Student: The target is an FeoC-type helix-turn-helix transcriptional regulator from Paracoccaceae, or possibly one domain of it.

Its sequence is: MLMDIRAYVQDRGRASLSDIALHFRRDPEALRGMLAHWVAKGTLRHQIAAPSCAKSTGCGGCSCDASGFETYEFIAPAAEFGS

The starting antibody Fv is: VH: QVQLQESGAGLVKPSETLSLTCGVAGGSISGYLWSWIRQPPGKGLEWIGEILVGVSPDYNPSLKSRVTISVDTSKSQFSLKLSSVTAADTAVYYCARFGYNSPESDTLAYWGQGTLVTVSS VL: DIQMTQSPSILSASVGDRVTITCRASQSIYSFLAWYQQKPGKAPTLVIYDASKLQSGVPSRFSGTESGTEFTLTISSLQPDDFATYYCQQLYRYPITFGQGTKLEIK

Predicted starting complex, target first:
């Protein structure tokens, strides 16, 4: 699972947590542990978009599931090496 | 640095279970992927599977019906069980840690010295 | 599964020769490729990681390159200590797979 998740994100460049969860048919919370492994290794970068359920504009009765707002981006290995 | 050492019985009877343990010294067992690899005498390398603490292991599809990999964090060990063995399972078995694209030691590969397991009546 | 096809199977060369070993992946693996050296009775040792990066302590006569799905290990001036079997390994997708190996024989 771990390599397949990284490969999935790398093929797309980036993917939302909800897209990853749908593709692998896994609960988003179970996937966070696996994705966190790659973030800790520097292979992926975890990003959280600003929540859309803020009080500033009306969004009646929404349940803010952060899995759709979270993305993981593949970090190319060569980006860390300058000459 | 990290040192890996395989242990277990070197002779296993056909149809029985091969059981090996890898001791991990000089580093944490958590946060790294721990692998089992085998090499039949005079032949190439075959990945058996690997485990991350807190995550279900991943197995080579060719073996997954017969293989179990587990980790014991209190003993700093991870283990291999291969059931229903035949002569085709005779090989040198290695434990290893592979790394990729980390700014630290995660780009290193560590291997145990290997242990021969012979399947013979 | 990603197949790693390694060639040649056996390579005979003399001390001082430039030798090249090739590994081809059956699909894109980006730079998730390692090269190992294995001497008889020993565990494999890492030579090249990330397709082209030299492991610490490995002589600079070893180098790795990639082009698409084709990867090469080059020894610029072969030494007696380089007699061994060499394997490529992909770390992109499960199952992790190795090439069949190249036995480098020194004349």
């Amino acid at each position: 699972m771990l390599m397949d998740i990284r490969a999935y994100v790398q093929d797309r460049g980036r993917a939302s947590l909800s897209d990853i969860a749908l593709h692998f048919r896994r609960d988003p919370e179970a996937l966070r542990g696996m994705l966190a492994h790659w973030v800790a290794k520097g292979t992926l970068r975890h990003q959280i978009a600003a929540p859309s359920c803020a009080k500033s504009t009306g969004c009646g009765g929404c349940s803010c599931d952060a899995s759709g707002f979270e993305t993981y981006e593949f970090i190319a290995p060569a980006a860390e090496f300058g000459s | 640095q990290v040192q890996l050492q395989e242990s277990g019985a070197g002779l296993v009877k056909p149809s029985e279970t091969l059981s090996l343990t890898c001791g991990v010294a000089g580093g944490s067992i958590s946060g790294y992927l721990w692998s089992w690899i085998r090499q039949p005498p005079g032949k190439g390398l075959e990945w058996i599977g690997e485990i991350l603490v807190g995550v279900s292991p991943d197995y080579n599809p060719s073996l997954k019906s017969r293989v179990t990999i587990s980790v014991d964090t209190s003993k700093s060990q991870f283990s291999l069980k291969l059931s229903s063995v035949t002569a085709a399972d005779t090989a040198v078995y290695y434990c290893a840690r592979f790394g990729y694209n980390s700014p630290e030691s995660d780009t290193l590969a560590y291997w145990g010295q290997g242990t021969l397991v012979t399947v013979s009546s | 599964d990603i197949q790693m096809t390694q060639s040649p199977s056996i390579l005979s060369a003399s001390v001082g020769d430039r030798v090249t070993i090739t590994c081809r992946a059956s699909q894109s693996i980006y730079s998730f490729l390692a090269w190992y050296q294995q001497k008889p009775g020993k565990a494999p040792t890492l030579v090249i990681y990330d397709a082209s990066k030299l492991q610490s302590g490995v002589p600079s006569r070893f180098s790795g390159t990639e082009s698409g799905t084709e990867f090469t290990l080059t020894i610029s001036s072969l030494q007696p200590d380089d007699f061994a079997t060499y394997y490529c390994q992909q770390l992109y997708r499960y199952p992790i797979t190795f090439g069949q190996g190249t036995k480098l024989e020194i004349k």

Which site are we looking at?

Tutor: A mostly helical surface, running from M1 to D11 and including M34, H37, W38 and K41, with strand residue F74 and loop residues G42, T43 and I75 to P77. Every structure and binding effect here is computed, not measured. Target residues have no prefix, while antibody residues take H: or L: for heavy or light, numbered sequentially along each chain. The parent is the best design so far.

Student: What do L:F32Q and L:R93Y do?

Tutor: They are predicted to diminish binding. CDR-L1 loses an aromatic ring and CDR-L3 a positive charge. Neither the start nor this variant can be placed reliably on the target, so contacts offer no explanation. The start remains the parent.

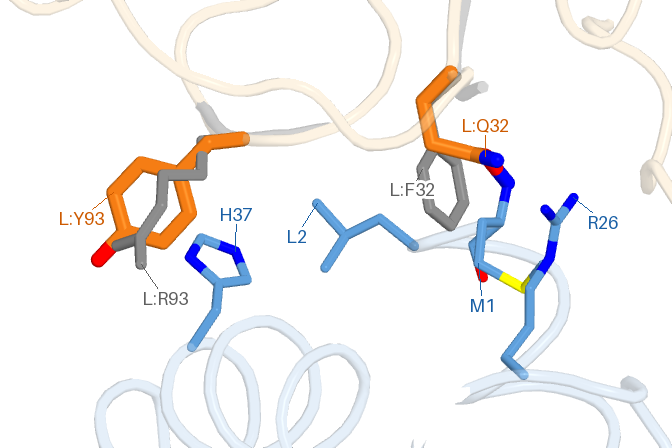
L:F32Q and L:R93Y near target M1, L2, R26 and H37, with the parent overlaid on the new pose, old side chains gray, new ones orange and target residues blue. In every panel, a dashed line is a polar contact in that particular model; the text follows the consensus of the predictions, so the two can differ.

Student: What about H:L33F?

Tutor: It is computed to be unfavorable and is dropped. This CDR-H1 side chain stays hydrophobic but grows, and the pose remains uncertain.

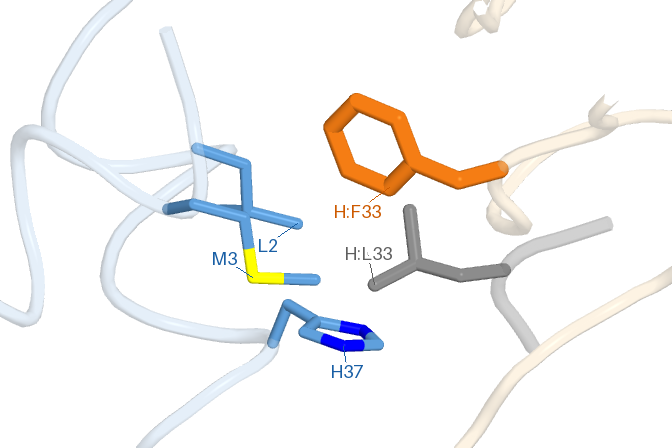
H:L33F with target L2, M3 and H37.

Student: And L:Y94N?

Tutor: Predicted binding is reduced. Exchanging a ring for a small amide in CDR-L3 does not settle the docking, so the parent stays.

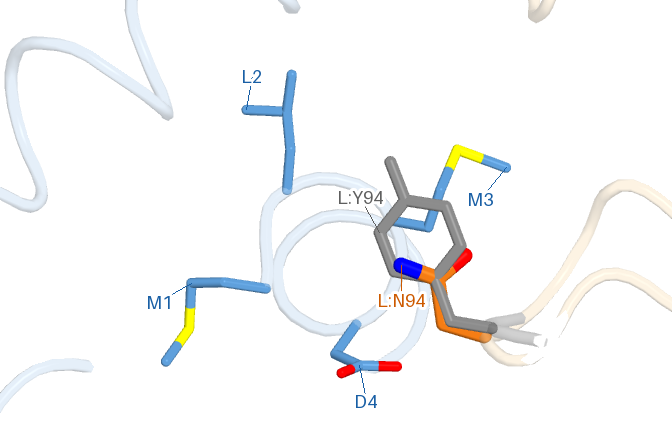
L:Y94N with target M1, L2, M3 and D4.

Student: How do H:L33Y and L:K53Y fare?

Tutor: They are predicted to be damaging and are not kept. Tyrosine often serves antibody interfaces well, but these additions to CDR-H1 and CDR-L2 yield no dependable contacts.

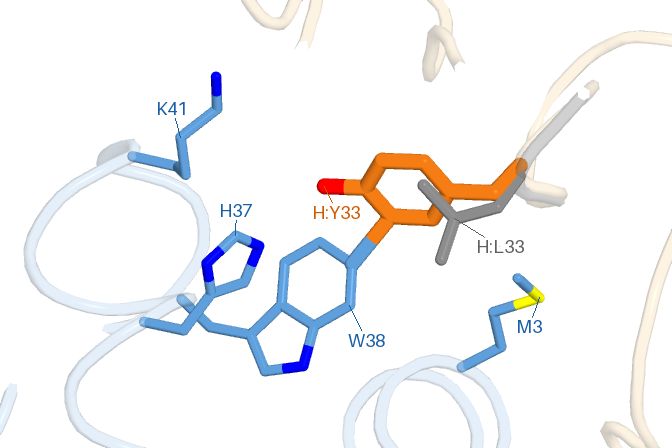
H:L33Y near target M3, H37, W38 and K41, with the parent overlaid on the new pose.

Student: What happens with L:Y30D?

Tutor: It is predicted to diminish binding, so the tyrosine stays. A short acid replaces a broad ring in CDR-L1, but the placement is too doubtful to say why that matters.

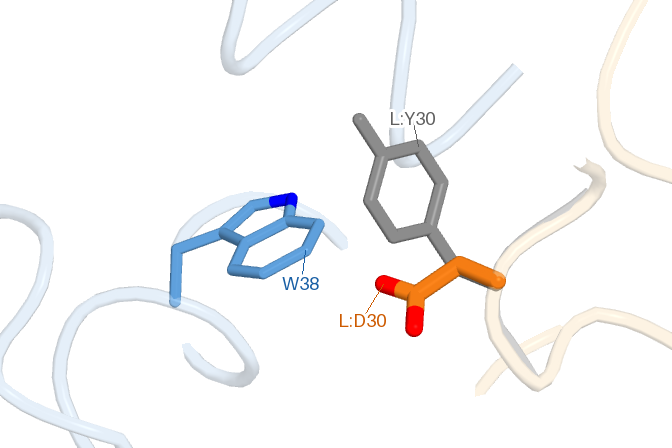
L:Y30D near target W38, with the parent superimposed.

Student: And H:Y32H with H:N101H?

Tutor: The pair is computed to be unfavorable and is set aside. With histidines in CDR-H1 and CDR-H3, the binding mode is still unresolved.

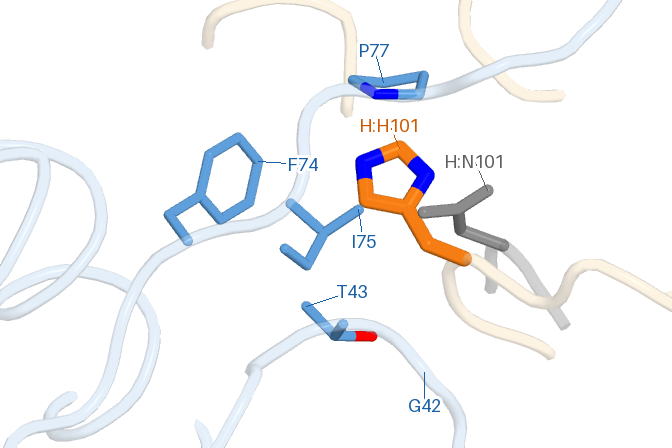
H:N101H with target G42, T43, F74, I75 and P77.

Student: What about H:D58M with L:Y30N?

Tutor: Predicted binding is reduced, and neither is retained. CDR-H2 loses a charge and CDR-L1 a ring, with no trustworthy structure to suggest which is responsible.

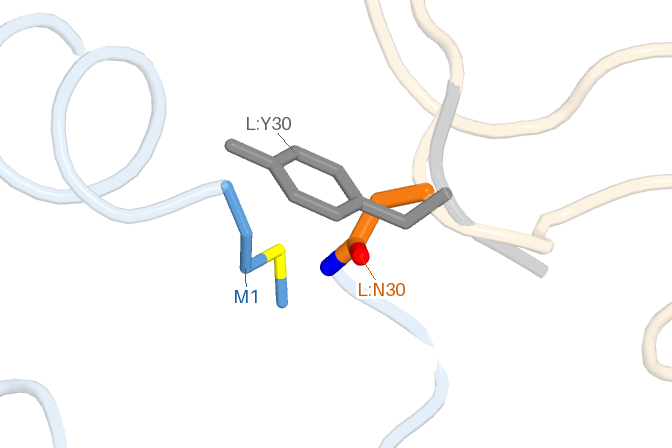
L:Y30N near target M1, with the parent overlaid.

Student: What do L:Y92R and L:Y94R do?

Tutor: They are predicted to be damaging. Flanking L:R93 with arginines concentrates positive charge in CDR-L3, which might be costly, though no firm pose supports that inference. The parent stands.

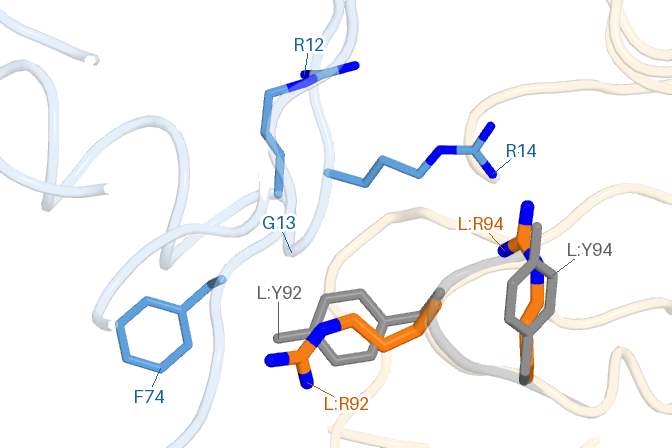
L:Y92R and L:Y94R near target R12, G13, R14 and F74, with the parent superimposed.

Student: How about H:D106P with L:L91H?

Tutor: This variant is computed to be unfavorable and is discarded. Proline removes a charge and restricts the CDR-H3 backbone, while histidine makes CDR-L3 more polar. How the antibody sits remains unclear.

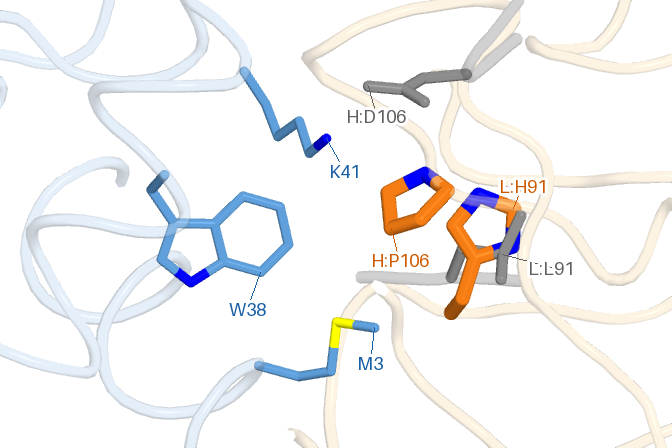
L:L91H and H:D106P with target M3, W38 and K41.

Student: And L:F32Y with L:Y94G?

Tutor: They are predicted to boost binding greatly, and the complex now has a well-defined pose. L:Y32 lies against target R6 and Q10 and hydrogen-bonds to Q10, while the backbone of L:G94 bonds to D4. Plausibly the added hydroxyl suits the glutamine amide, and glycine lets the loop approach the helix. The mutations arrive together, so neither gets sole credit. Both enter the parent.

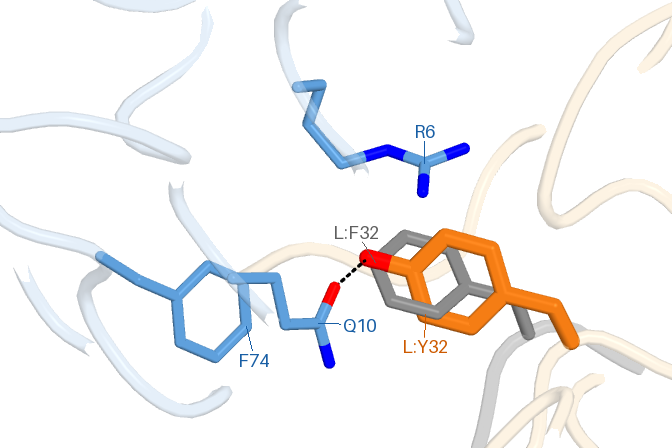
L:F32Y with target R6, Q10 and F74.

Student: What happens with H:S102N and L:Y32F?

Tutor: Predicted binding is sharply reduced, and the pose becomes uncertain again. H:S102 only grazes K41 and T43 in the parent, whereas L:Y32 bonds to Q10, which a phenylalanine side chain cannot do. That points to the missing hydroxyl, although the asparagine could also contribute. Neither mutation is kept.

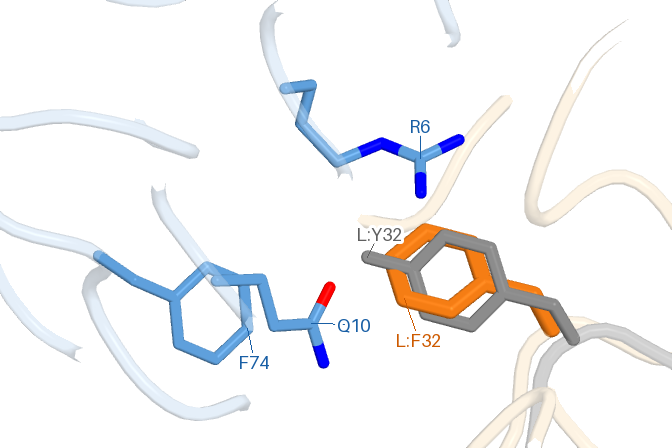
L:Y32F with target R6, Q10 and F74.

Student: What about L:Y32R with L:Y92W?

Tutor: They are predicted to be damaging. L:R32 still bonds to Q10 but stops packing against it, and brings a positive charge beside R6. L:W92 keeps the tyrosine's packing on R6, A7 and Q10 and its backbone bond to R6, yet loses the hydrogen bonds to D11 and the A7 backbone.

The pose also shifts: among other changes, H:Y100 moves from M3 to H37 and K41, and H:L52 leaves target L2. Repulsion and lost polar contacts are both plausible causes. The parent keeps its tyrosines.

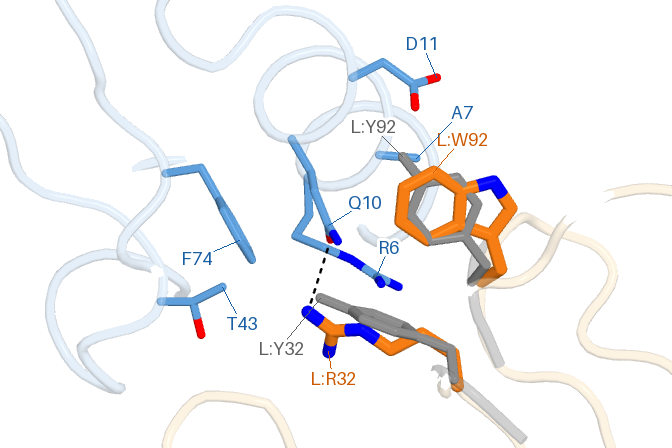
L:Y92W and L:Y32R with target R6, A7, Q10 and D11.

Student: How do H:E104Y and L:G94D fare?

Tutor: They are predicted to be advantageous. H:E104 rests only on K41, whereas H:Y104 spreads over K41, G42 and T43 and hydrogen-bonds to the I75 backbone. L:D94 preserves glycine's backbone bond to D4, adds a bond to the M1 backbone and packs against M3. Elsewhere, H:D58 gains a bond to the backbone of target L2.

Tyrosine seems suited to covering the loops, and aspartate to the start of a helix, where backbone NH groups lack partners. Together these gains may outweigh placing an acid near D4, though their shares are unknown. Both are carried forward.

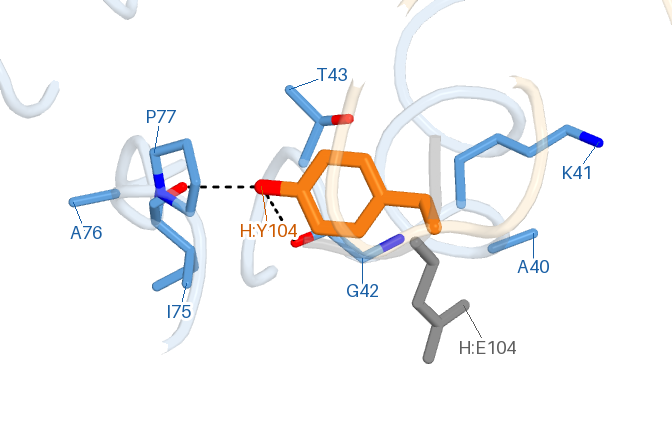
H:E104Y with target K41, G42, T43, I75 and P77.

Student: And L:I96T?

Tutor: Predicted binding is improved. Isoleucine and threonine alike just brush M3, so direct contacts do not explain it. Nearby, L:D94 gains packing against M1 and D4 and a bond to the D4 backbone, while H:D58 loses its M1 packing and its bond to target L2. The smaller, more polar side chain may let CDR-L3 settle against the helix end. L:T96 joins the parent.

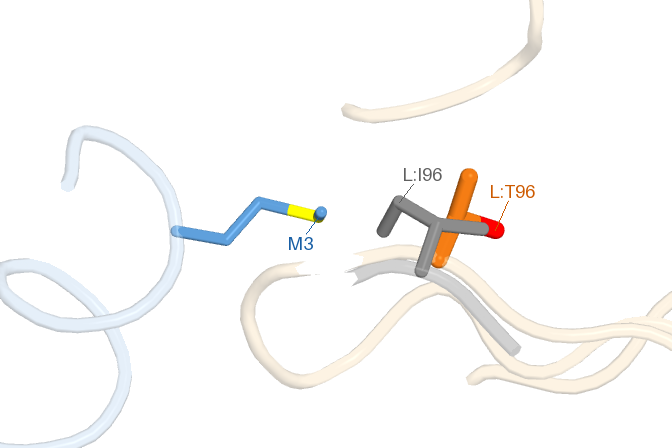
L:I96T with target M3.

Student: What does H:Y100G do?

Tutor: It is predicted to diminish binding. H:Y100 leans on M3 and bonds to R6 through its backbone, but glycine holds no lasting contact. H:G31 and H:N101 also lose their contacts with K41, and H:P103 leaves P77. New contacts, including H:V55 with G33 and the H:S102 backbone with K41, apparently fail to compensate. The ring probably both covers M3 and supports the shape of CDR-H3, and it is retained.

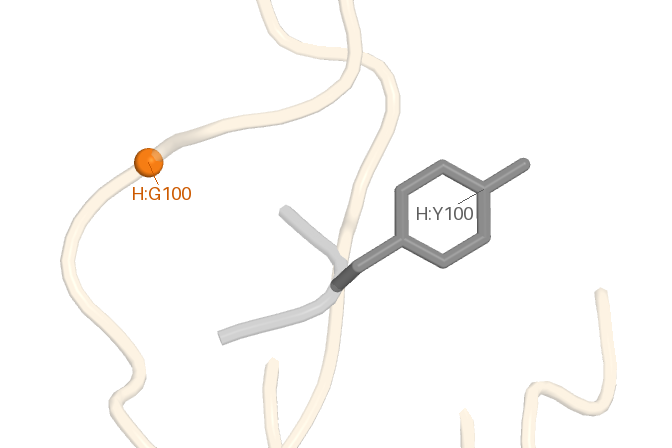
H:Y100G with the parent overlaid and no target residue near enough to draw.

Student: What about H:P103S with L:D94N?

Tutor: They are computed to be unfavorable. H:P103 packs against P77, whereas serine only skims G42 and P77. Neighboring H:Y104 loses its packing on T43 and F74 and its bond to I75, although H:Y100 gains contact with W38. L:N94 keeps only the M3 packing, giving up aspartate's hydrogen bonds along the backbone from M1 to D4.

Proline may brace the loop, and a neutral amide may cap the helix less well than a carboxylate, even though it avoids repelling D4. This variant cannot separate those effects, and the parent stays.

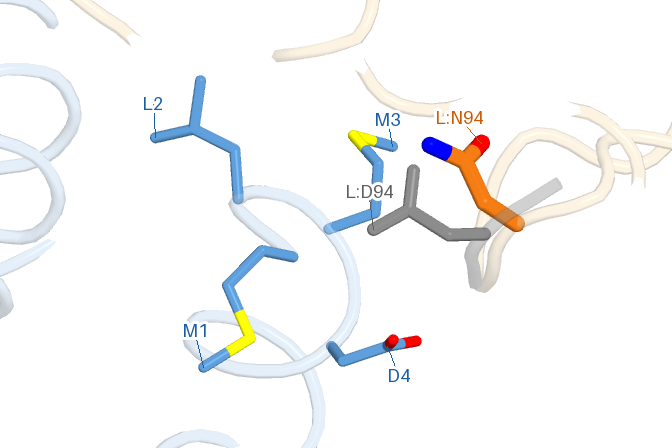
L:D94N with target M1, L2, M3 and D4.

Student: Which design comes out best overall?

Tutor: The one differing from the start by H:E104Y, L:F32Y, L:Y94D and L:I96T. Its predicted binding is greatly improved, and its interface is modelled with confidence.

Its sequence is: VH: QVQLQESGAGLVKPSETLSLTCGVAGGSISGYLWSWIRQPPGKGLEWIGEILVGVSPDYNPSLKSRVTISVDTSKSQFSLKLSSVTAADTAVYYCARFGYNSPYSDTLAYWGQGTLVTVSS VL: DIQMTQSPSILSASVGDRVTITCRASQSIYSYLAWYQQKPGKAPTLVIYDASKLQSGVPSRFSGTESGTEFTLTISSLQPDDFATYYCQQLYRDPTTFGQGTKLEIK

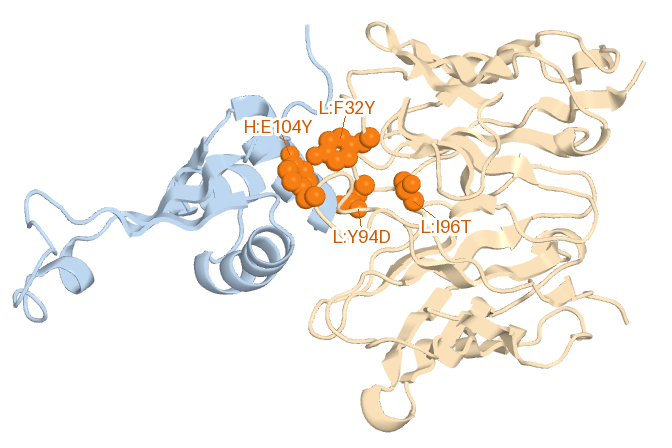
The whole final complex, with the target pale blue, the antibody pale orange and side chains that differ from the start as orange spheres.

Student: So what does this target want from a binder?

Tutor: Along its first helix, the predictions favor tyrosines that both pack and hydrogen-bond: L:Y32 at R6 and Q10, and L:Y30 and L:Y92 at Q10 and D11. L:R93 adds a salt bridge to D11. At the start of that helix they favor a short acid, L:D94, facing the backbone, with the small L:T96 nearby.

On the heavy chain, the favored design meets target L2 with hydrophobic H:L33 and H:L52, M34 with H:V55, and M3 with the ring of H:Y100. K41 pairs with acidic H:D106 and the H:G31 backbone, while H:P103 and H:Y104 cover the loops around G42 and P77.

The predictions argue against glycine in place of H:Y100. Less directly, since the mutations come in pairs, they discourage removing the hydroxyls of L:Y32 or L:Y92, putting a positive charge beside R6, neutralizing L:D94, or giving up the rigidity of H:P103.